Tuning a nanobody against a DUF2513 protein

The starting design is a 122-residue nanobody that meets its target, a DUF2513 domain-containing protein from Methanogenium, mostly through CDR2 and nearby framework. All structures and binding effects here are computed with a model, not measured.

Target sequence: MKRDMDLIRKILLNIDACEHNDAISGMQIDRYSHQEIAYHVMLLNEAGIIKAKIVCDEGSKIPQEYVIYSITREGYAFLDAFADERLWKKATKVIGDIGDAPIHLVIPLFMELIKAHVI

Starting nanobody: QVQLVESGGGSVQPGESLRLSCQASGRDLRGYTFAWYRQAPGKQRELVARINGEWIFAYGDSAWGRFTISRDNTRNTVYLQMTSLNVEDTAVYYCNGPPHDERGPRGRDRYWGRGTQVTVSS

Backbone model:
Amino acid sequence: MKRDMDLIRKILLNIDACEHNDAISGMQIDRYSHQEIAYHVMLLNEAGIIKAKIVCDEGSKIPQEYVIYSITREGYAFLDAFADERLWKKATKVIGDIGDAPIHLVIPLFMELIKAHVI
Amino acid sequence: QVQLVESGGGSVQPGESLRLSCQASGRDLRGYTFAWYRQAPGKQRELVARINGEWIFAYGDSAWGRFTISRDNTRNTVYLQMTSLNVEDTAVYYCNGPPHDERGPRGRDRYWGRGTQVTVSS
């Protein structure tokens, strides 16, 4: 399963769209599959960007179900910085293709672009 | 001013389907997030489904797999298609629409409809 930073951002925007404290057990985003979304929810949870419960069946590395409870302080810092699509596109151009680097390493890179005034 | 009017509630038997409608009126509402919430007697209000744009949706645990939210922008109407209903789906269902105040990045106070009753009983 390939990490997709556009999907990461869209998941956070979708969680943040309404009242806080909404528990979310399913999402549909553009043409992404349920499996792609569940995988990224797991990555966000492991990186401390959201708080979620993840259900993986029968030794699967791919989560089957989830319940998202909230975005963390670190998650909101990222989302607030990159809710503006113009800044998002600039950041992704500057960073480019970083392969399958873990989310907990990638998010600080995006935040550093803001702090260093590169974008 | 925005008004949200829900309709389509009623009484059904377990296993049946029901379609709720939320008619929005007032200013142009394209691009805003809409949601359905529900509140059963003695329970807290909970998210059922949310639509943000044309291709971005969120679902609460009660709805995931059974309910579908959709929008018809030409009619300024948001729908909730409910299938495989059971007695635990008995609740007042509320439409939730755009913010009253667009100040701040996330707007907090949103328009609510008055609700429509859904009753599932055998």

Numbering runs sequentially along each chain rather than by an antibody scheme, and residues belong to the binder unless marked as the target's. W55, F57 and Y59 form backbone hydrogen bonds with target D30, Q28, S25 and G26. Y37, L47 and R50 gather around target D22, while R106 in CDR3 forms salt bridges with target D16 and D80. Each mutant is made from, and compared with, the best design so far, called the parent.

1. Problem: F57 rests on target Q28, and R108 grazes target E19 and H20. How does F57I with R108I look for binding? Solution: Poor; predicted binding deteriorates, and the parent stays. I57 keeps the old contacts, while I108 makes no lasting ones. Losing a positive charge near target E19 may matter, but neither mutation is tested alone.

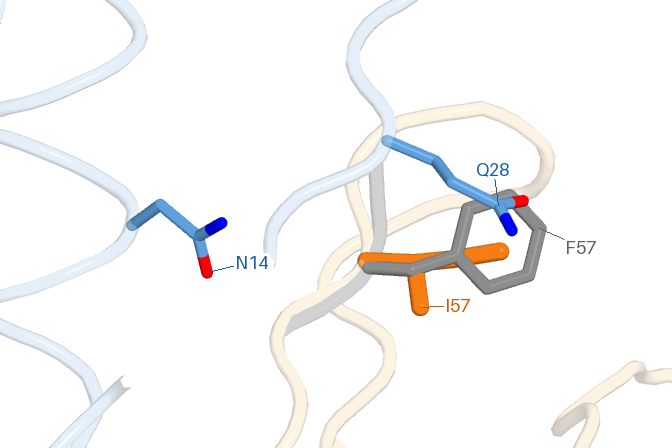
F57I beside target N14 and Q28, with the old side chain gray, the new one orange and target residues blue. In every panel, a dashed line is a polar contact in that particular model; a bond that most other predictions lack is treated as absent in the text.

2. Problem: A35 and N52 brush target C18 and A17 respectively, and W55 lies against target D30. Should we expect A35M, N52I and W55V to boost binding? Solution: No, expect a steep decline. The model cannot place this mutant reliably, so the cause is unclear, and all three are dropped.

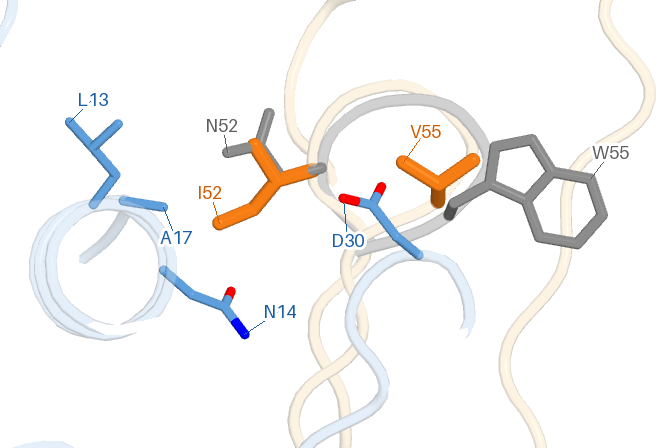
N52I and W55V overlaid on the parent's pose, near target A17 and D30.

3. Problem: R50 hydrogen-bonds to the backbone of target N14 and forms a salt bridge with target D22. Is R50W deleterious to binding? Solution: Yes, severely so in the prediction, and it is discarded. No dependable pose emerges. A rigid indole probably cannot reproduce arginine's reach and hydrogen bonding.

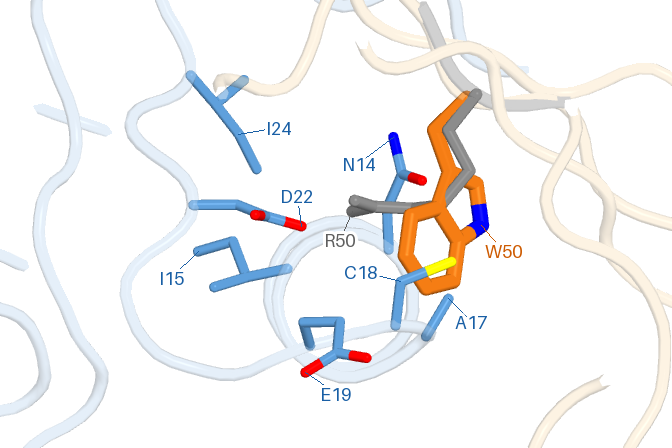
R50W overlaid on the parent's pose, near target N14, C18 and D22.

4. Problem: Besides its salt bridges, R106 leans on target Y76. Does the R106H mutant bind less or more avidly than the parent? Solution: Less avidly, the model predicts, so arginine stays. The pose is uncertain, though histidine's short, stiff side chain may fit this spot poorly.

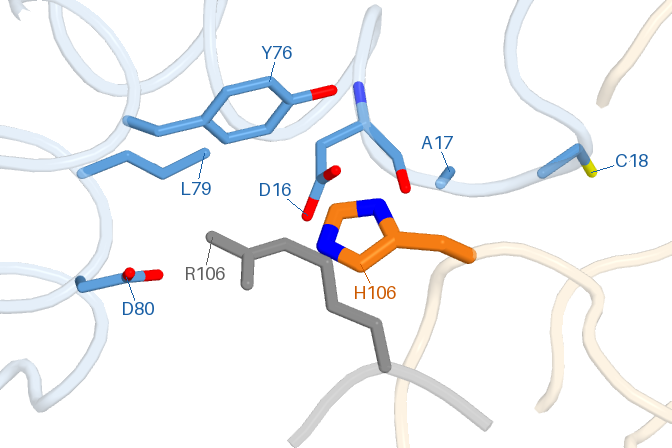
R106H overlaid on the parent's pose, near target D16, Y76 and D80.

5. Problem: A58 sits against target I24, and R106 pairs with target D16 and D80. Is the binder improved by A58L with R106Q? Solution: It appears not; predicted binding worsens greatly, and both are dropped. No clear binding mode is found. Leucine may crowd a space sized for alanine, though R106Q could also contribute.

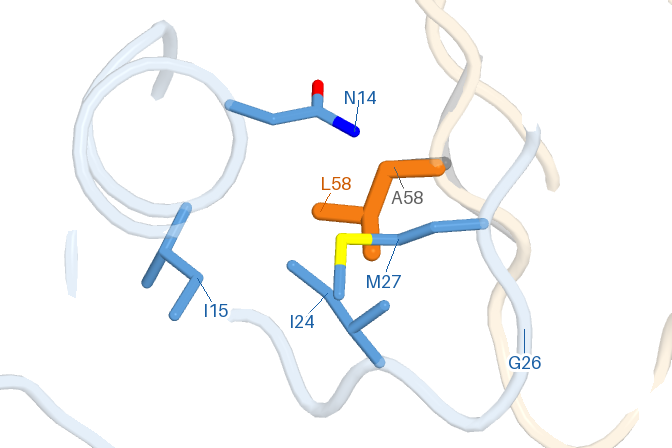
A58L overlaid on the parent's pose, near target I15, I24 and M27.

6. Problem: R50 and F57 hydrogen-bond to target N14, and I56 touches target N14 and I29. Is it true that R50V, I56K and F57L together weaken binding? Solution: Yes, predicted binding falls sharply, and the parent stands. The complex is too uncertain to read, but valine cannot make arginine's side-chain bonds, and lysine may be unwelcome beside nonpolar target I29.

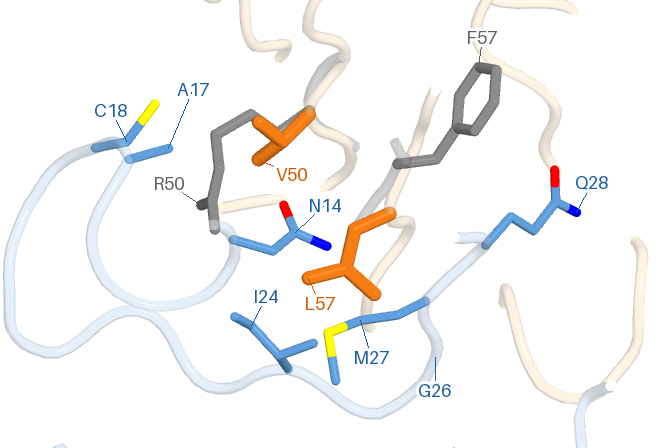
R50V and F57L overlaid on the parent's pose, near target N14, A17 and Q28.

7. Problem: F57 pairs backbones with target Q28, as Y59 does with target S25 and G26. How does F57L with Y59R look for binding? Solution: Very poor; computed binding deteriorates badly, and neither is kept. There is no trustworthy pose. Perhaps the ring at 59 steadies the backbone pairing, although the two effects cannot be separated.

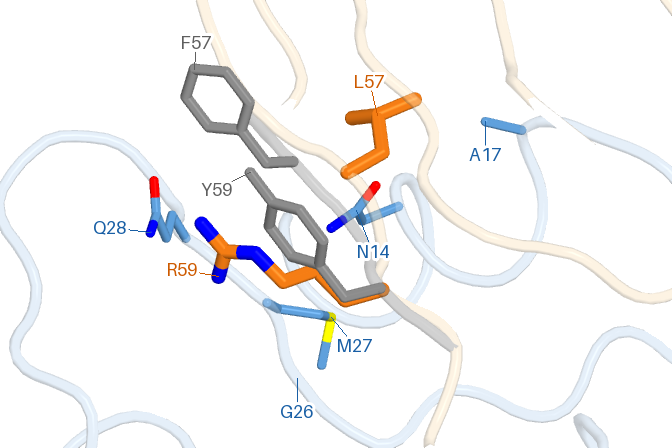
F57L and Y59R overlaid on the parent's pose, near target G26, M27 and Q28.

8. Problem: T33 and R110 skim target A17 and C18, while Y59 bonds to target S25 and G26. Should we expect a boost from T33L, Y59H and R110S? Solution: No, expect a large decline, so the parent remains. The model settles on no convincing arrangement. Smaller, more polar histidine may replace tyrosine poorly, but any of the three could be responsible.

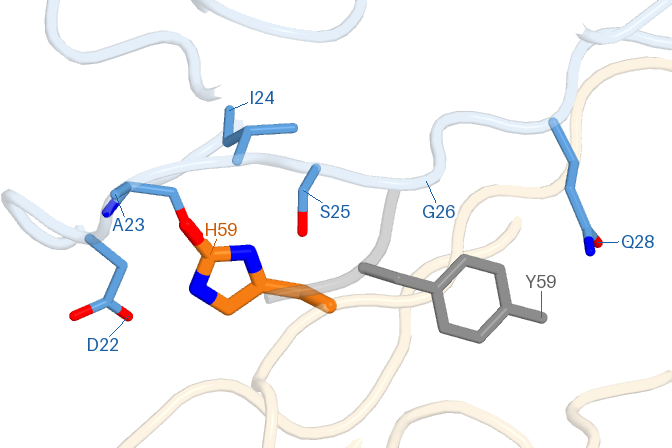
Y59H with target S25, G26 and Q28.

9. Problem: G104 in CDR3 has no stable contact with the target. Is G104R deleterious to binding? Solution: No; it is predicted to be advantageous, and this mutant becomes the parent. R104 makes no stable contact either, and R106 leaves target Y76, so contacts do not explain the gain. Loop shape or added positive charge might.

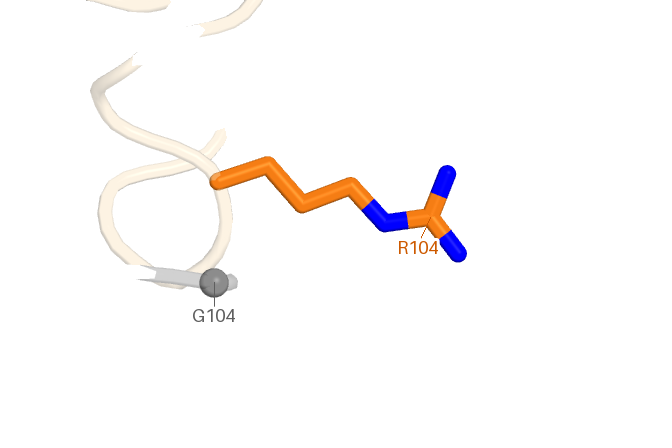
G104R, with no target residue close enough to draw.

10. Problem: N52 grazes target L13, N14 and A17, I56 touches target N14 and I29, and F57 rests on target Q28. With N52T, I56M and F57I, does the nanobody bind less or more avidly? Solution: Far more avidly, by prediction, and all three carry forward. T52 settles on target A17, M56 lies along target L13 and N14, and I57 preserves the old contacts. Y37 gains a hydrogen bond to target H20 and R106 a backbone bond to target E19, while R50 loses its salt bridge and some packing. Flexible methionine and compact threonine may fit this helix and its end better, though credit belongs to the set.

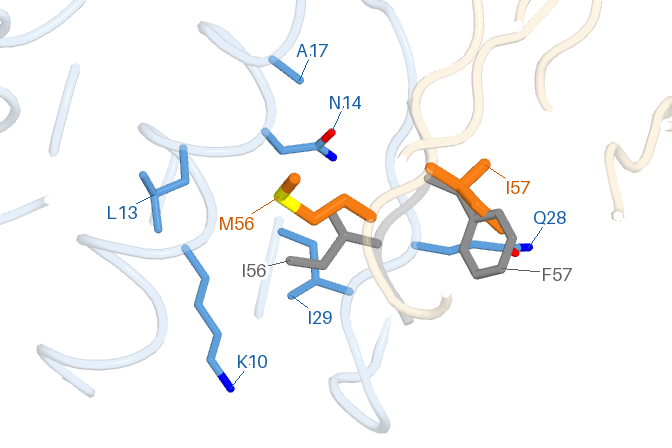
F57I and I56M with target L13, N14, Q28 and I29.

11. Problem: G31 has no lasting target contact, while W55 lies against target K10, I29 and D30. Is the binder improved by G31D with W55G? Solution: It appears so; modelled binding strengthens, making this the parent. D31 remains out of contact, and G55 loses the backbone bond to target D30, only brushing target Q28. However, M56 now reaches target K10 and I29, and W64 hydrogen-bonds to target E65. Removing the indole may give methionine room, though G31D could also help.

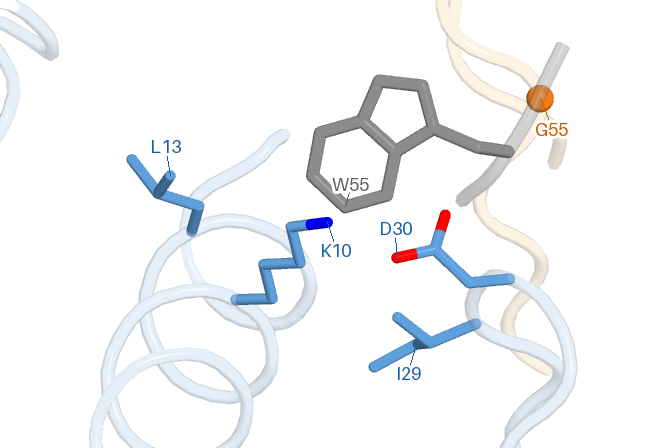
W55G with target K10, L13, I29 and D30.

12. Problem: F34 makes no steady contact, and I57 bonds through its backbone to target N14 and Q28. Is it true that F34M with I57K weakens binding? Solution: No, predicted binding is comparable, and the parent stays. M34 remains out of contact, and K57 keeps both bonds, which probably explains the tolerance.

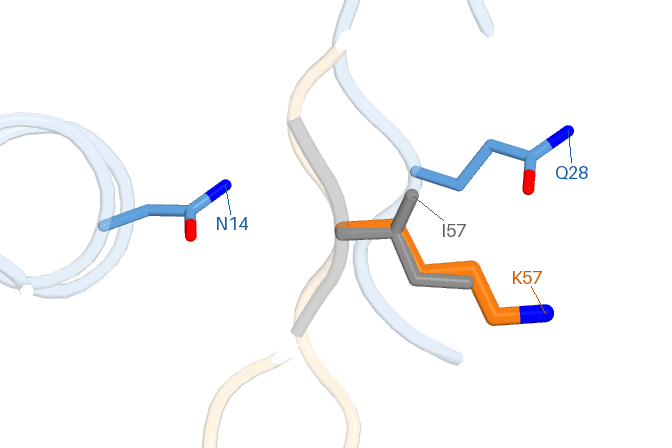
I57K with target N14 and Q28.

13. Problem: Y59 lies on target G26 and Q28, and R106 forms a salt bridge with target D16. How does Y59F with R106N look for binding? Solution: Unremarkable, with computed binding about unchanged, so neither is adopted. F59 keeps tyrosine's contacts, suggesting the hydroxyl is dispensable. N106 hydrogen-bonds to the backbone of target D16, perhaps offsetting the lost salt bridge.

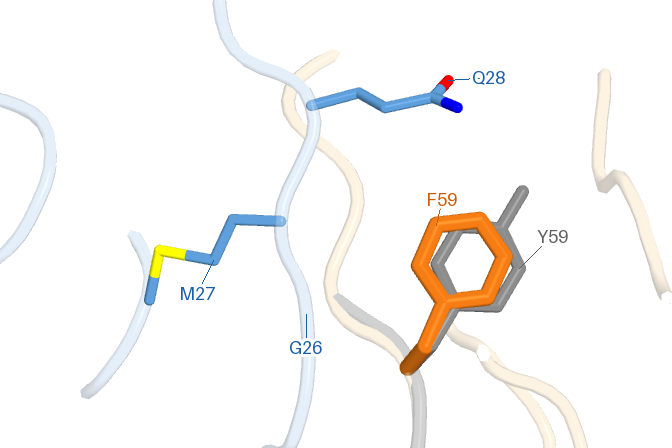
Y59F with target G26, M27 and Q28.

14. Problem: R50 bonds to the backbone of target N14 and I15, A58 touches target I24, and G107 skims target C18 and E19. Should we expect R50I, A58P and G107D to boost binding? Solution: No, expect a severe decline; all are discarded. The pose shifts, I50 and P58 make only glancing contact, D107 makes no steady contact, and Y37 lets go of target H20 and D22. Losing arginine's bonds is a plausible cause, and proline may distort the paired strand.

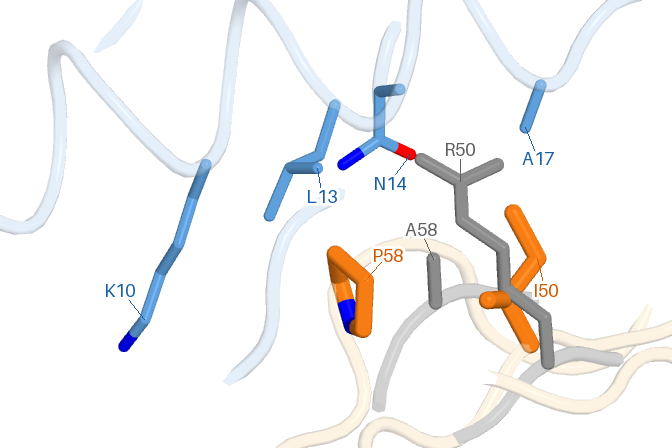
R50I and A58P, with the parent overlaid on the mutant's pose, near target N14 and A17.

15. Problem: R106 engages target D16, A17 and E19, while G107 brushes target C18 and E19. Is R106N with G107A deleterious? Solution: No, it is predicted to be neutral, and the parent is retained. N106 still contacts all three residues, and A107 grazes target E19. In this parent, the charge at 106 seems optional.

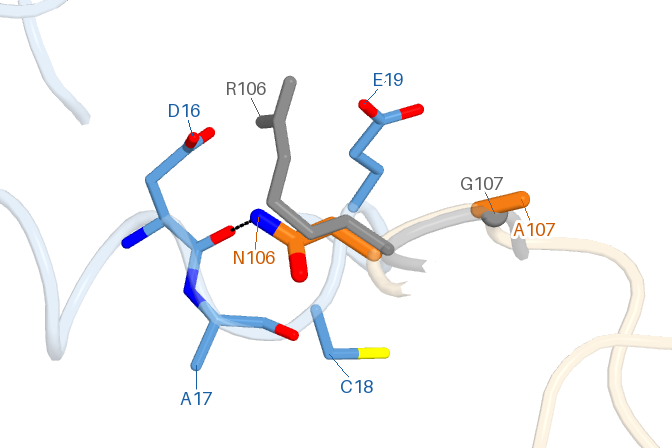
R106N and G107A with target D16, A17, C18 and E19.

16. Problem: I57 rests on target Q28 and bonds through its backbone to target N14 and Q28. Does the I57K mutant bind less or more avidly? Solution: About equally avidly in the model, so isoleucine stays. K57 keeps the same contacts, suggesting that the backbone does most of the work here.

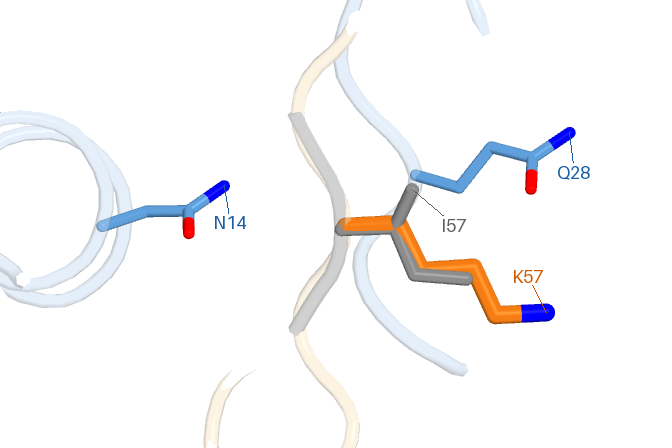
I57K beside target N14 and Q28.

The best design is mutant 11, which carries G31D, N52T, W55G, I56M, F57I and G104R. It has a confidently modelled interface and is predicted to bind far better than the start.

Final nanobody: QVQLVESGGGSVQPGESLRLSCQASGRDLRDYTFAWYRQAPGKQRELVARITGEGMIAYGDSAWGRFTISRDNTRNTVYLQMTSLNVEDTAVYYCNGPPHDERRPRGRDRYWGRGTQVTVSS

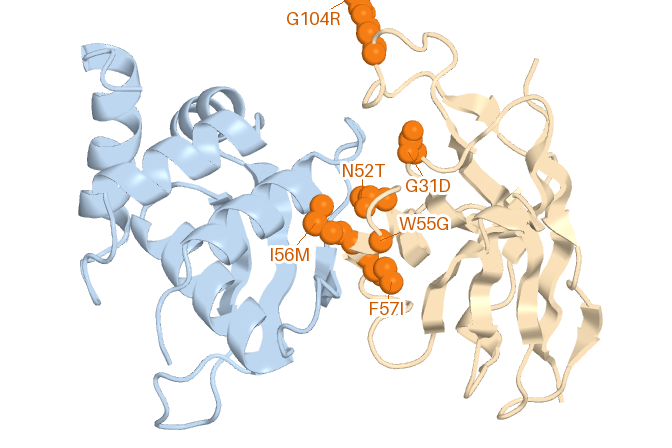
The final complex, with the target pale blue, the binder pale orange and side chains that differ from the start as orange spheres.

What does this target want? The predictions favor a CDR2 backbone that pairs with target S25, G26 and Q28 through positions 57 and 59. Position 57 accepts isoleucine or lysine, while 59 appears to prefer tyrosine or phenylalanine, with a small alanine between them. They favor arginine at 50, bonding to the backbone of target N14 and I15, and methionine at 56 against the target's helix, accompanied by T52 and G55.

Around this core, Y37 holds target H20 and D22, W64 touches target H34 and E65, and R108 lies on target E19 and H20. Arginine or asparagine serves at 106 in the final design, and arginine at 104 helps for reasons the contacts do not reveal. The predictions argue most clearly against replacing R50, and also against histidine at 106. With less certainty, since these mutations came with others, they disfavor leucine or proline at 58, arginine or histidine at 59, and isoleucine at 108.